# A minibinder against Flavobacterium croceum phosphohistidine phosphatase

The starting design was a 63-residue minibinder that laid two helices against phosphohistidine phosphatase from Flavobacterium croceum.

Target: MKQIILFRHAKSSWELGVSDKQRTVLEEGKLQTRKVALASKKHINADFYFISSTATRALQTAQIALNVWDIPVESLIIKDEYYTFNLHQLVENIKALPQNASTVVIFGHNEAFTDFVNKYGSEFIDNVPTSGFVQIDFKIQEWNSLQKGVTTKIIFLKEIS

Starting design: VEEDDDEEKELLALEKREKENVAKFAALVFERFAESGEDDESVEKWIAAMLKDAKKNRKRERR

Here is the predicted structure of the unmutated complex.
């Protein structure tokens, strides 16, 4: 059994003169991330793999979530290939995960996340919101055998607040 | 009322711990960028963005 947890980066600024990769998280986004991380804490174990995109907003989101979950930040794996908006690239990244990584938390981006949930999950969603948490369980032995799984957890606090 | 007060206190404590750990996290990310083969320009821009964000968060944003 393999599991993917998608954690979309928090609500971020749109400043002139700042590249997309360097956009930072807003205070509103930080609060939303703390709330989602707190709501998901009971589902998080220290032996999970934690991977972030190299984008500033994803790294900031990961730092907040790991802080709430009491996971050492040294556990975070930072990989540029996860800075992608493309479903096919995200799927290739997941298929290349280590075989001993049974549950992997990915801090990343839309539209790759929304598309992944709709293609590889069991529930249709319009959108994975910023700071959104989605878990999908896969009945597979190896990551390179990735196939349609079951969406088992959705934690979205943005629409409530 | 009591439950709302407990959640608020927990969120404030988490925010405080988060802010206290930002410098440690920035150092970790710098080290990991060097290990991953990220170019120097990307690393510098990331560090600058994190430090700018920390200063911005110390300012009041209710203007």
């Amino acid at each position: 059994m393999k599991q993917i947890i998608l954690f979309r980066h928090a609500k971020s600024s749109w400043e002139l003169g700042v590249s997309d990769k360097q956009r930072t998280v807003l205070e509103e986004g930080k609060l939303q991330t703390r709330k989602v991380a707190l709501a998901s804490k009971k589902h998080i174990n220290a032996d999970f793999y934690f991977i972030s995109s190299t984008a500033t907003r994803a790294l900031q989101t990961a730092q907040i979530a790991l802080n709430v979950w009491d996971i050492p930040v040294e556990s975070l794996i930072i990989k540029d290939e996860y800075y992608t908006f493309n479903l096919h690239q995200l799927v290739e990244n997941i298929k290349a995960l280590p075989q001993n990584a049974s549950t992997v938390v990915i801090f990343g981006h839309n539209e790759a996340f929304t598309d992944f949930v709709n293609k590889y999950g069991s529930e249709f969603i319009d959108n994975v919101p910023t700071s959104g948490f989605v878990q999908i369980d896969f009945k597979i032995q190896e990551w390179n055998s990735l196939q349609k799984g079951v969406t088992t957890k959705i934690i979205f606090l943005k629409e409530i607040s | 009322v009591e439950e709302d007060d407990d959640e608020e206190k927990e969120l404030l404590a988490l925010e405080k711990r988060e802010k206290e750990n930002v410098a440690k996290f920035a150092a970790l990310v710098f080290e990991r960028f060097a290990e991953s083969g990220e170019d120097d320009e990307s690393v510098e821009k990331w560090i600058a963005a994190m430090l700018k964000d920390a200063k911005k968060n110390r300012k009041r944003e209710r203007r």

Binder helix 1 ran from target Arg34 and Leu38, past Asn67, to a hydrophobic patch formed by Leu59, Val73, Leu76 and Ile78. Helix 2 lay against target Thr56 and Gln60.

All structures and outcomes here were computed, and none was confirmed by experiment. Each candidate was built from and compared with the template, the best design up to that point. Substitutions refer to binder positions.

## L14D/E18D/K52R

Binder Leu14 packed on target Val68, Glu18 paired with target Arg34, and Lys52 had no steady partner. In the prediction, these substitutions seemed to hurt binding badly. No reliable pose emerged, perhaps because Asp14 put a charge against a nonpolar surface.

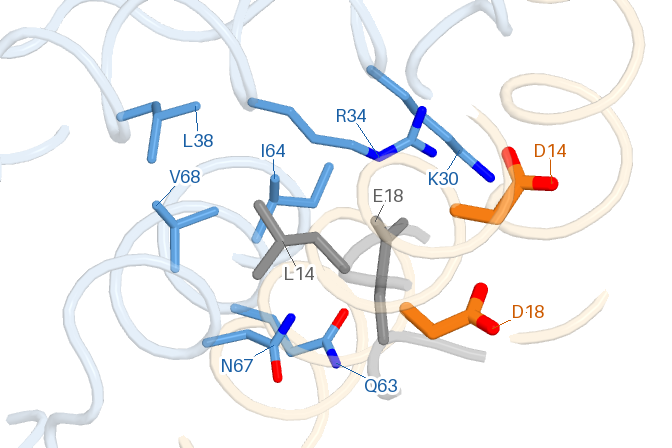
E18D and L14D overlaid on the earlier pose near target Arg34 and Val68, with old side chains gray, new ones orange and target residues blue. Each close-up shows one of several predicted models, with close polar atoms joined by dashes; a bond that most other predictions lack is treated as absent in the text.

## K24E/S36E

Binder Lys24 formed a salt bridge with target Glu74, while Ser36 made no lasting contact. Edited this way, the binder was predicted to bind about as strongly, and the template stayed. Glu24 faced a like charge, and Glu36 only grazed target Ile78, Lys79 and Asp80.

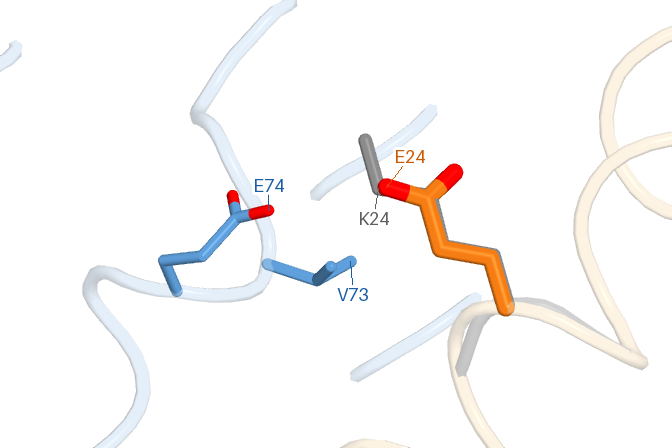
K24E beside target Val73 and Glu74.

## V22G/F25H/W46M

Binder Val22 brushed target Gln63, Phe25 sat on the hydrophobic patch, and Trp46 covered target Thr56 and Leu59. Against the template, the predicted effect was a large reduction in binding. The model could not place this candidate confidently. Histidine may be too polar for the patch, and glycine tends to weaken helices.

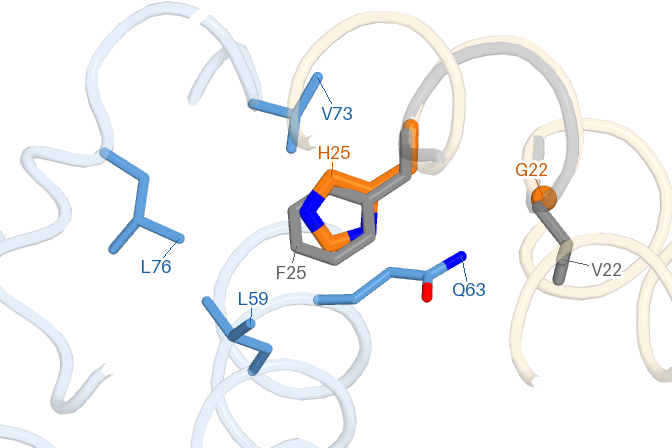
F25H and V22G near target Leu59, Gln63, Val73 and Leu76.

## R17G/F33S/E61D

Binder Arg17 hydrogen-bonded to target Asn67 and paired with Asp70. Phe33 rested on target Thr54 and Leu59, and Glu61 had no regular partner. The computed effect on binding was strongly negative. The pose became uncertain, plausibly because polar and hydrophobic anchors were removed together.

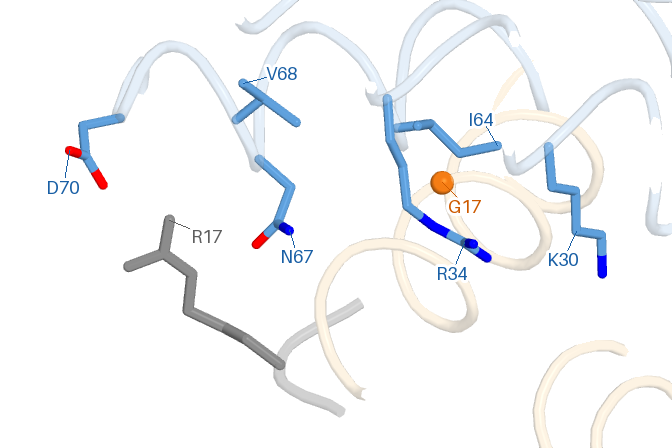
R17G overlaid on the earlier pose near target Asn67 and Asp70.

## E15Y/F25I/R32H

Binder Glu15 touched target Arg34, Phe25 filled the patch, and Arg32 hydrogen-bonded to the target backbone at Glu74 and Leu76. This set appeared to damage predicted binding severely. No dependable pose remained; isoleucine may not replace a flat ring, and histidine lacks arginine's reach.

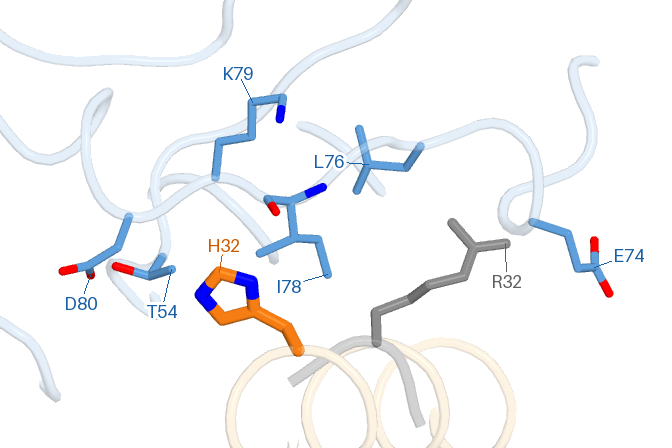
R32H near target Glu74, Leu76 and Ile78.

## V22M/S42E/W46Q

Binder Val22 and Ser42 only skimmed target Gln63 and Gln22, respectively, while Trp46 lay on target Thr56 and Leu59. With these substitutions the binder was expected to bind more strongly, and it became the template.

Met22 packed on target Gln63, and Glu42 hydrogen-bonded to target Ser19 and Gln22. Gln46 bonded to target Thr56 and the backbone of Lys21 and Thr54. This edge of the site seemed to suit polar partners, though no substitution was tested alone.

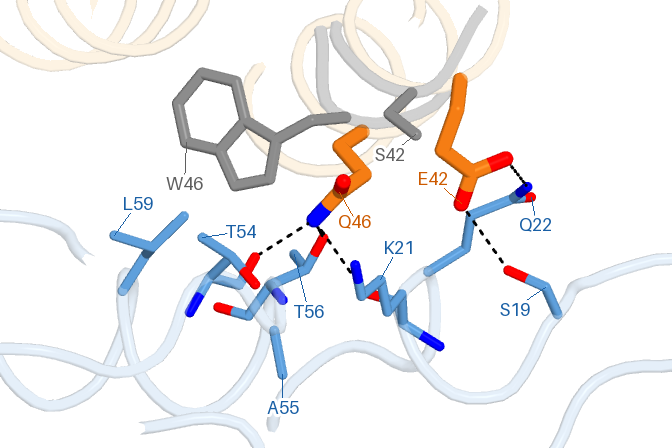
W46Q and S42E near target Ser19, Lys21, Gln22, Thr54 and Thr56.

## L11H/E18D

Binder Leu11 packed on target Leu31, Arg34 and Lys35, and Glu18 paired with Arg34. Relative to the template, predicted binding fell. Both new residues kept those contacts, and Asp18 added a hydrogen bond to target Asn67. However, binder Asn21 lost its bond to Asn67, and Met22 and Met50 lost packing, suggesting that the shorter acid or the more polar histidine disturbed the fit.

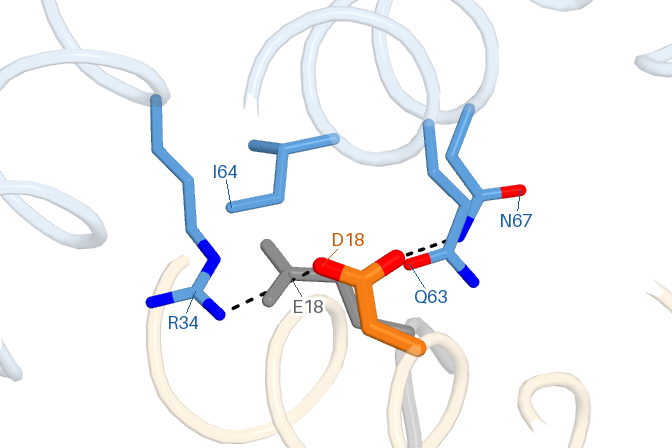
E18D among target Arg34, Gln63, Ile64 and Asn67.

## F33N/K45H/Q46L

Binder Phe33 packed on target Thr54, Leu59 and Ile78, Lys45 touched target Gln22, and Gln46 held its hydrogen bonds around target Thr56. The modelled effect on binding was sharply negative.

His45 kept its contact, but Asn33 disengaged, and Leu46 traded hydrogen bonds for packing on target Thr56 and Leu59. The pose shifted, and binder Val29 and Arg32 left target Ile78, suggesting a loosened hold on the patch.

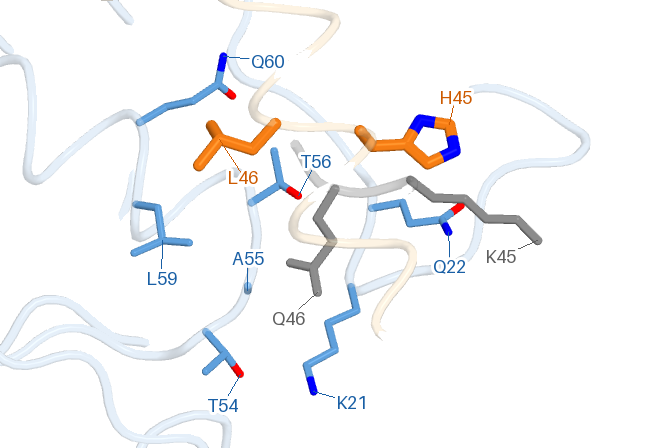
Q46L and K45H near target Gln22, Thr56 and Leu59.

## L11Y/L14F/F25D

Binder Leu11 lay against target Leu31, Arg34 and Lys35, Leu14 against target Leu38 and Val68, and Phe25 on the patch. These changes looked very harmful to predicted binding. No convincing pose was found. Burying Asp25 was a likely cost, and the larger rings may have caused crowding.

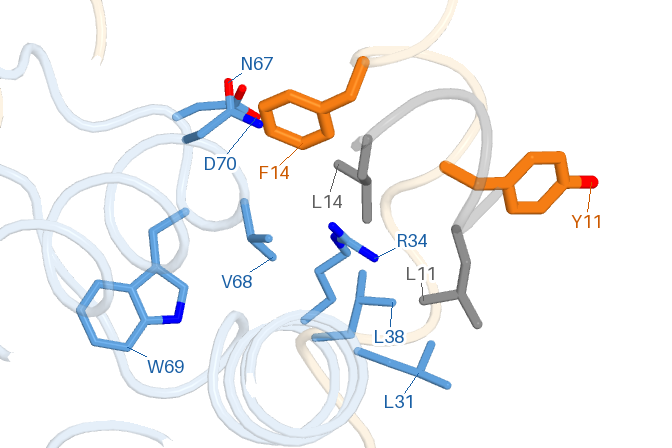
L11Y and L14F overlaid on the earlier pose near target Leu31, Arg34, Leu38 and Val68.

## L11E/F25S/D53Y

Binder Leu11 and Phe25 supplied nonpolar packing, while Asp53 paired with target Lys30 and hydrogen-bonded to Gln60. So edited, the binder was predicted to bind far less strongly. Its placement was unresolved, consistent with losing hydrophobic cover and a salt bridge at once.

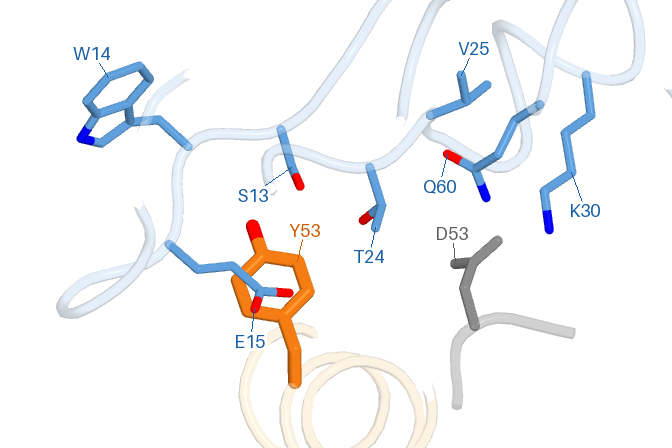
D53Y overlaid on the earlier pose near target Lys30 and Gln60.

## E10D/E18K/V29A

Binder Glu10 touched target Leu38, Glu18 paired with target Arg34, and Val29 packed on target Leu59 and Ile78. Judged against the template, computed binding dropped steeply. The model settled on no trustworthy pose. Lys18 would probably repel Arg34, and Ala29 would cover less of the patch.

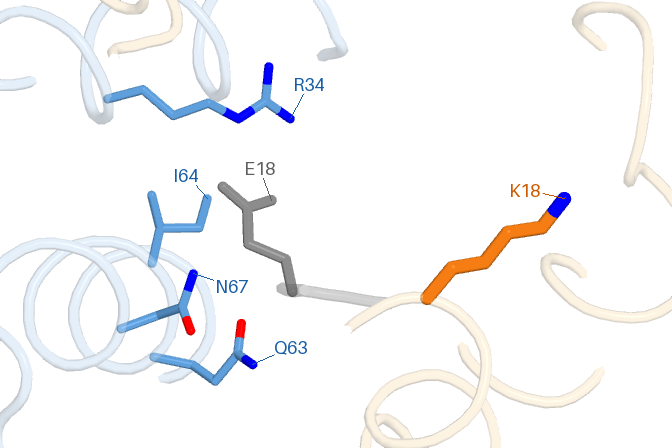
E18K overlaid on the earlier pose near target Arg34, Gln63 and Ile64.

## L28Y/E38I/A49R

Binder Leu28 packed on target Val73 and Glu74, Glu38 sat near the like-charged target Asp80, and Ala49 scarcely reached target Gln22 and Thr24. The predicted effect on binding was positive, and this candidate became the template.

Tyr28 extended the packing to target Leu76 and Ile78 and hydrogen-bonded to the backbone of Glu74 and Leu76, while binder Arg32 lost its bond to Glu74. Ile38 removed a likely repulsion. Arg49 paired with target Glu15, packed on Val18 and Gln22, and bonded to the Gln22 backbone. Any of these could have contributed.

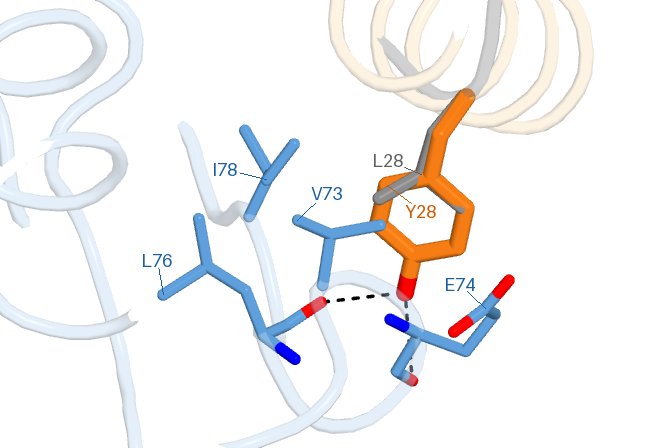
L28Y against target Val73, Glu74, Leu76 and Ile78.

## M22K/Y28I/E61D

Binder Met22 packed on target Gln63, Tyr28 bonded to the target backbone beside the patch, and Glu61 lay near target Glu27. The substitutions seemed to weaken binding in the model.

Lys22 approached the like-charged target Lys30, and Ile28 touched only target Val73 and Glu74. Binder Arg32 took over the backbone bonds and Asp61 paired with target Arg23, but these gains apparently did not compensate.

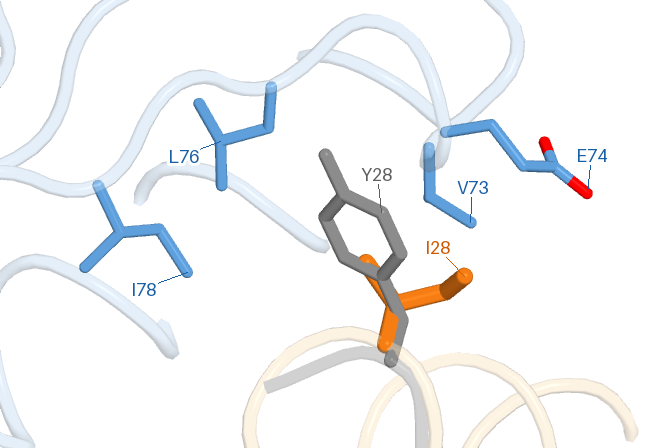
Y28I near target Val73, Glu74, Leu76 and Ile78.

## E15A/R17K/F33L

Binder Glu15 touched target Arg34 near Glu27, Arg17 engaged target Asn67 and Asp70, and Phe33 covered target Thr54, Leu59 and Ile78. This candidate was expected to bind about as strongly as the template, which was retained.

Lys17 kept the salt bridge without the hydrogen bonds, and Leu33 packed only on target Thr54. Ala15 removed a like-charge pairing with target Glu27, which may have offset those losses.

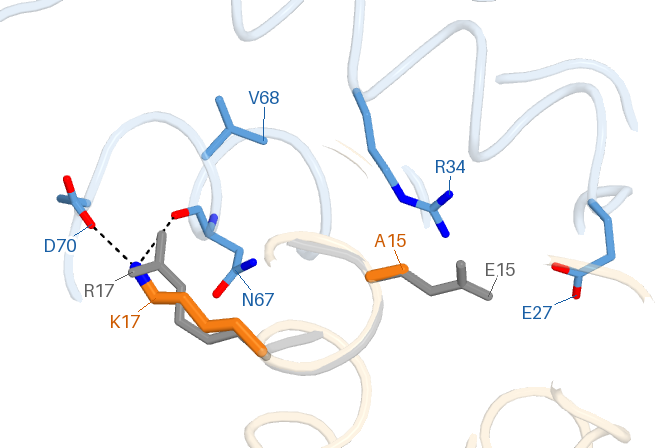
R17K and E15A near target Glu27, Arg34, Asn67 and Asp70.

## F25L/R49Q/E61S

Binder Phe25 spanned target Leu59, Gln63, Val73 and Leu76, Arg49 paired with target Glu15, and Glu61 touched target Glu27. Compared with the template, the predicted result was a large loss of binding.

Leu25 reached only target Gln63, Gln49 lost the salt bridge, and Ser61 made no steady contact. Weakening the hold of both helices was the probable cause.

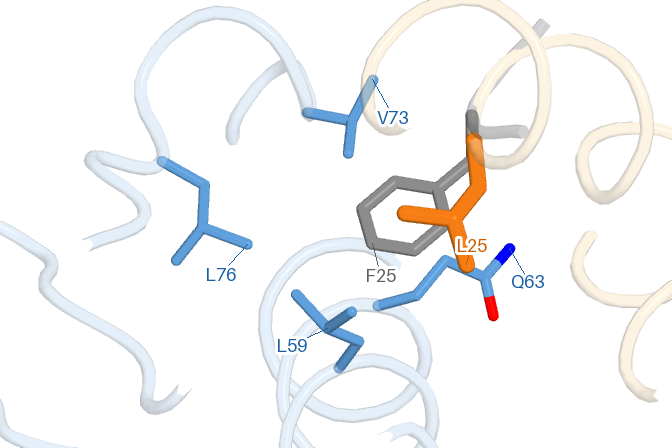
F25L near target Leu59, Gln63, Val73 and Leu76.

## K24E/S36E

This pair returned on the newer template, where binder Lys24 packed on target Val73 and paired with Glu74, and Ser36 remained free. The computed effect on binding was favorable, and the candidate became the template.

Glu24 still faced a like charge, but Glu36 now formed a salt bridge with target Lys79 and hydrogen-bonded to the Asp80 backbone. The intervening substitutions, perhaps the removal of nearby binder Glu38, may have let it engage.

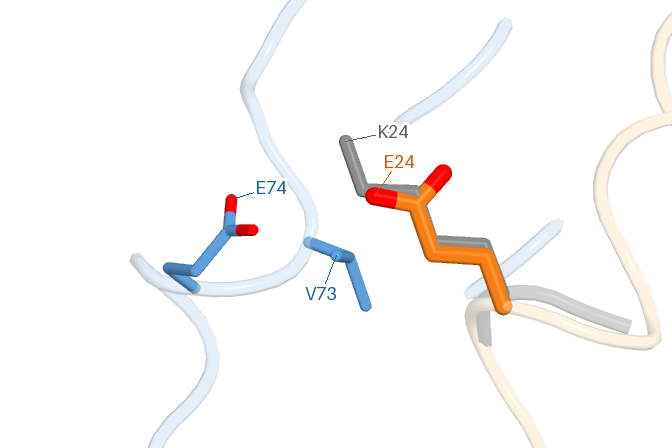
K24E beside target Val73 and Glu74.

## The resulting design

The best design carried V22M/K24E/L28Y/S36E/E38I/S42E/W46Q/A49R. It had a confidently modelled interface and was predicted to bind far better than the start.

Final design: VEEDDDEEKELLALEKREKENMAEFAAYVFERFAEEGIDDEEVEKQIARMLKDAKKNRKRERR

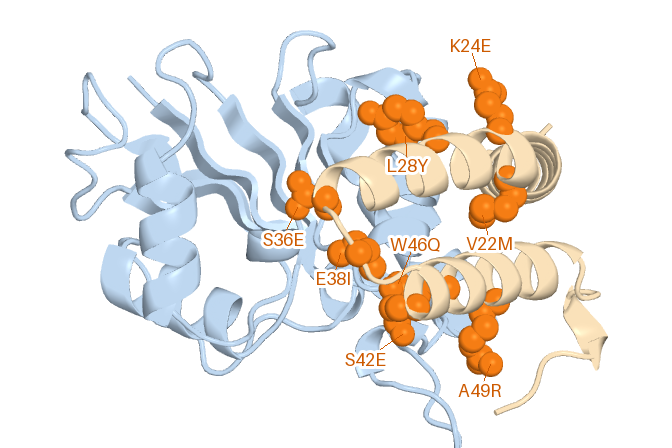
The final complex, with the target pale blue, the binder pale orange and side chains that differ from the start as orange spheres.

## What the predictions favored

The predictions favored a hydrophobic core of binder Phe25, Tyr28, Val29 and Phe33 on the target's Leu59–Val73–Leu76–Ile78 patch. Every candidate replacing Phe25 fared far worse, although each carried other substitutions. Position 33 tolerated leucine, whereas candidates with serine or asparagine there did poorly.

Earlier in helix 1, they favored leucines at 11 and 14, a positive residue at 17 for target Asp70, and glutamate at 18 for target Arg34. Around the core, they favored long polar side chains: binder Glu42 and Gln46 toward target Gln22 and Thr56, Arg49 toward target Glu15, Asp53 toward target Lys30 and, on the later template, Glu36 toward target Lys79.

They argued against shrinking the core, putting charges on nonpolar contacts, and placing lysine opposite target Arg34 or Lys30. Because substitutions always came in groups, these preferences remain inferences.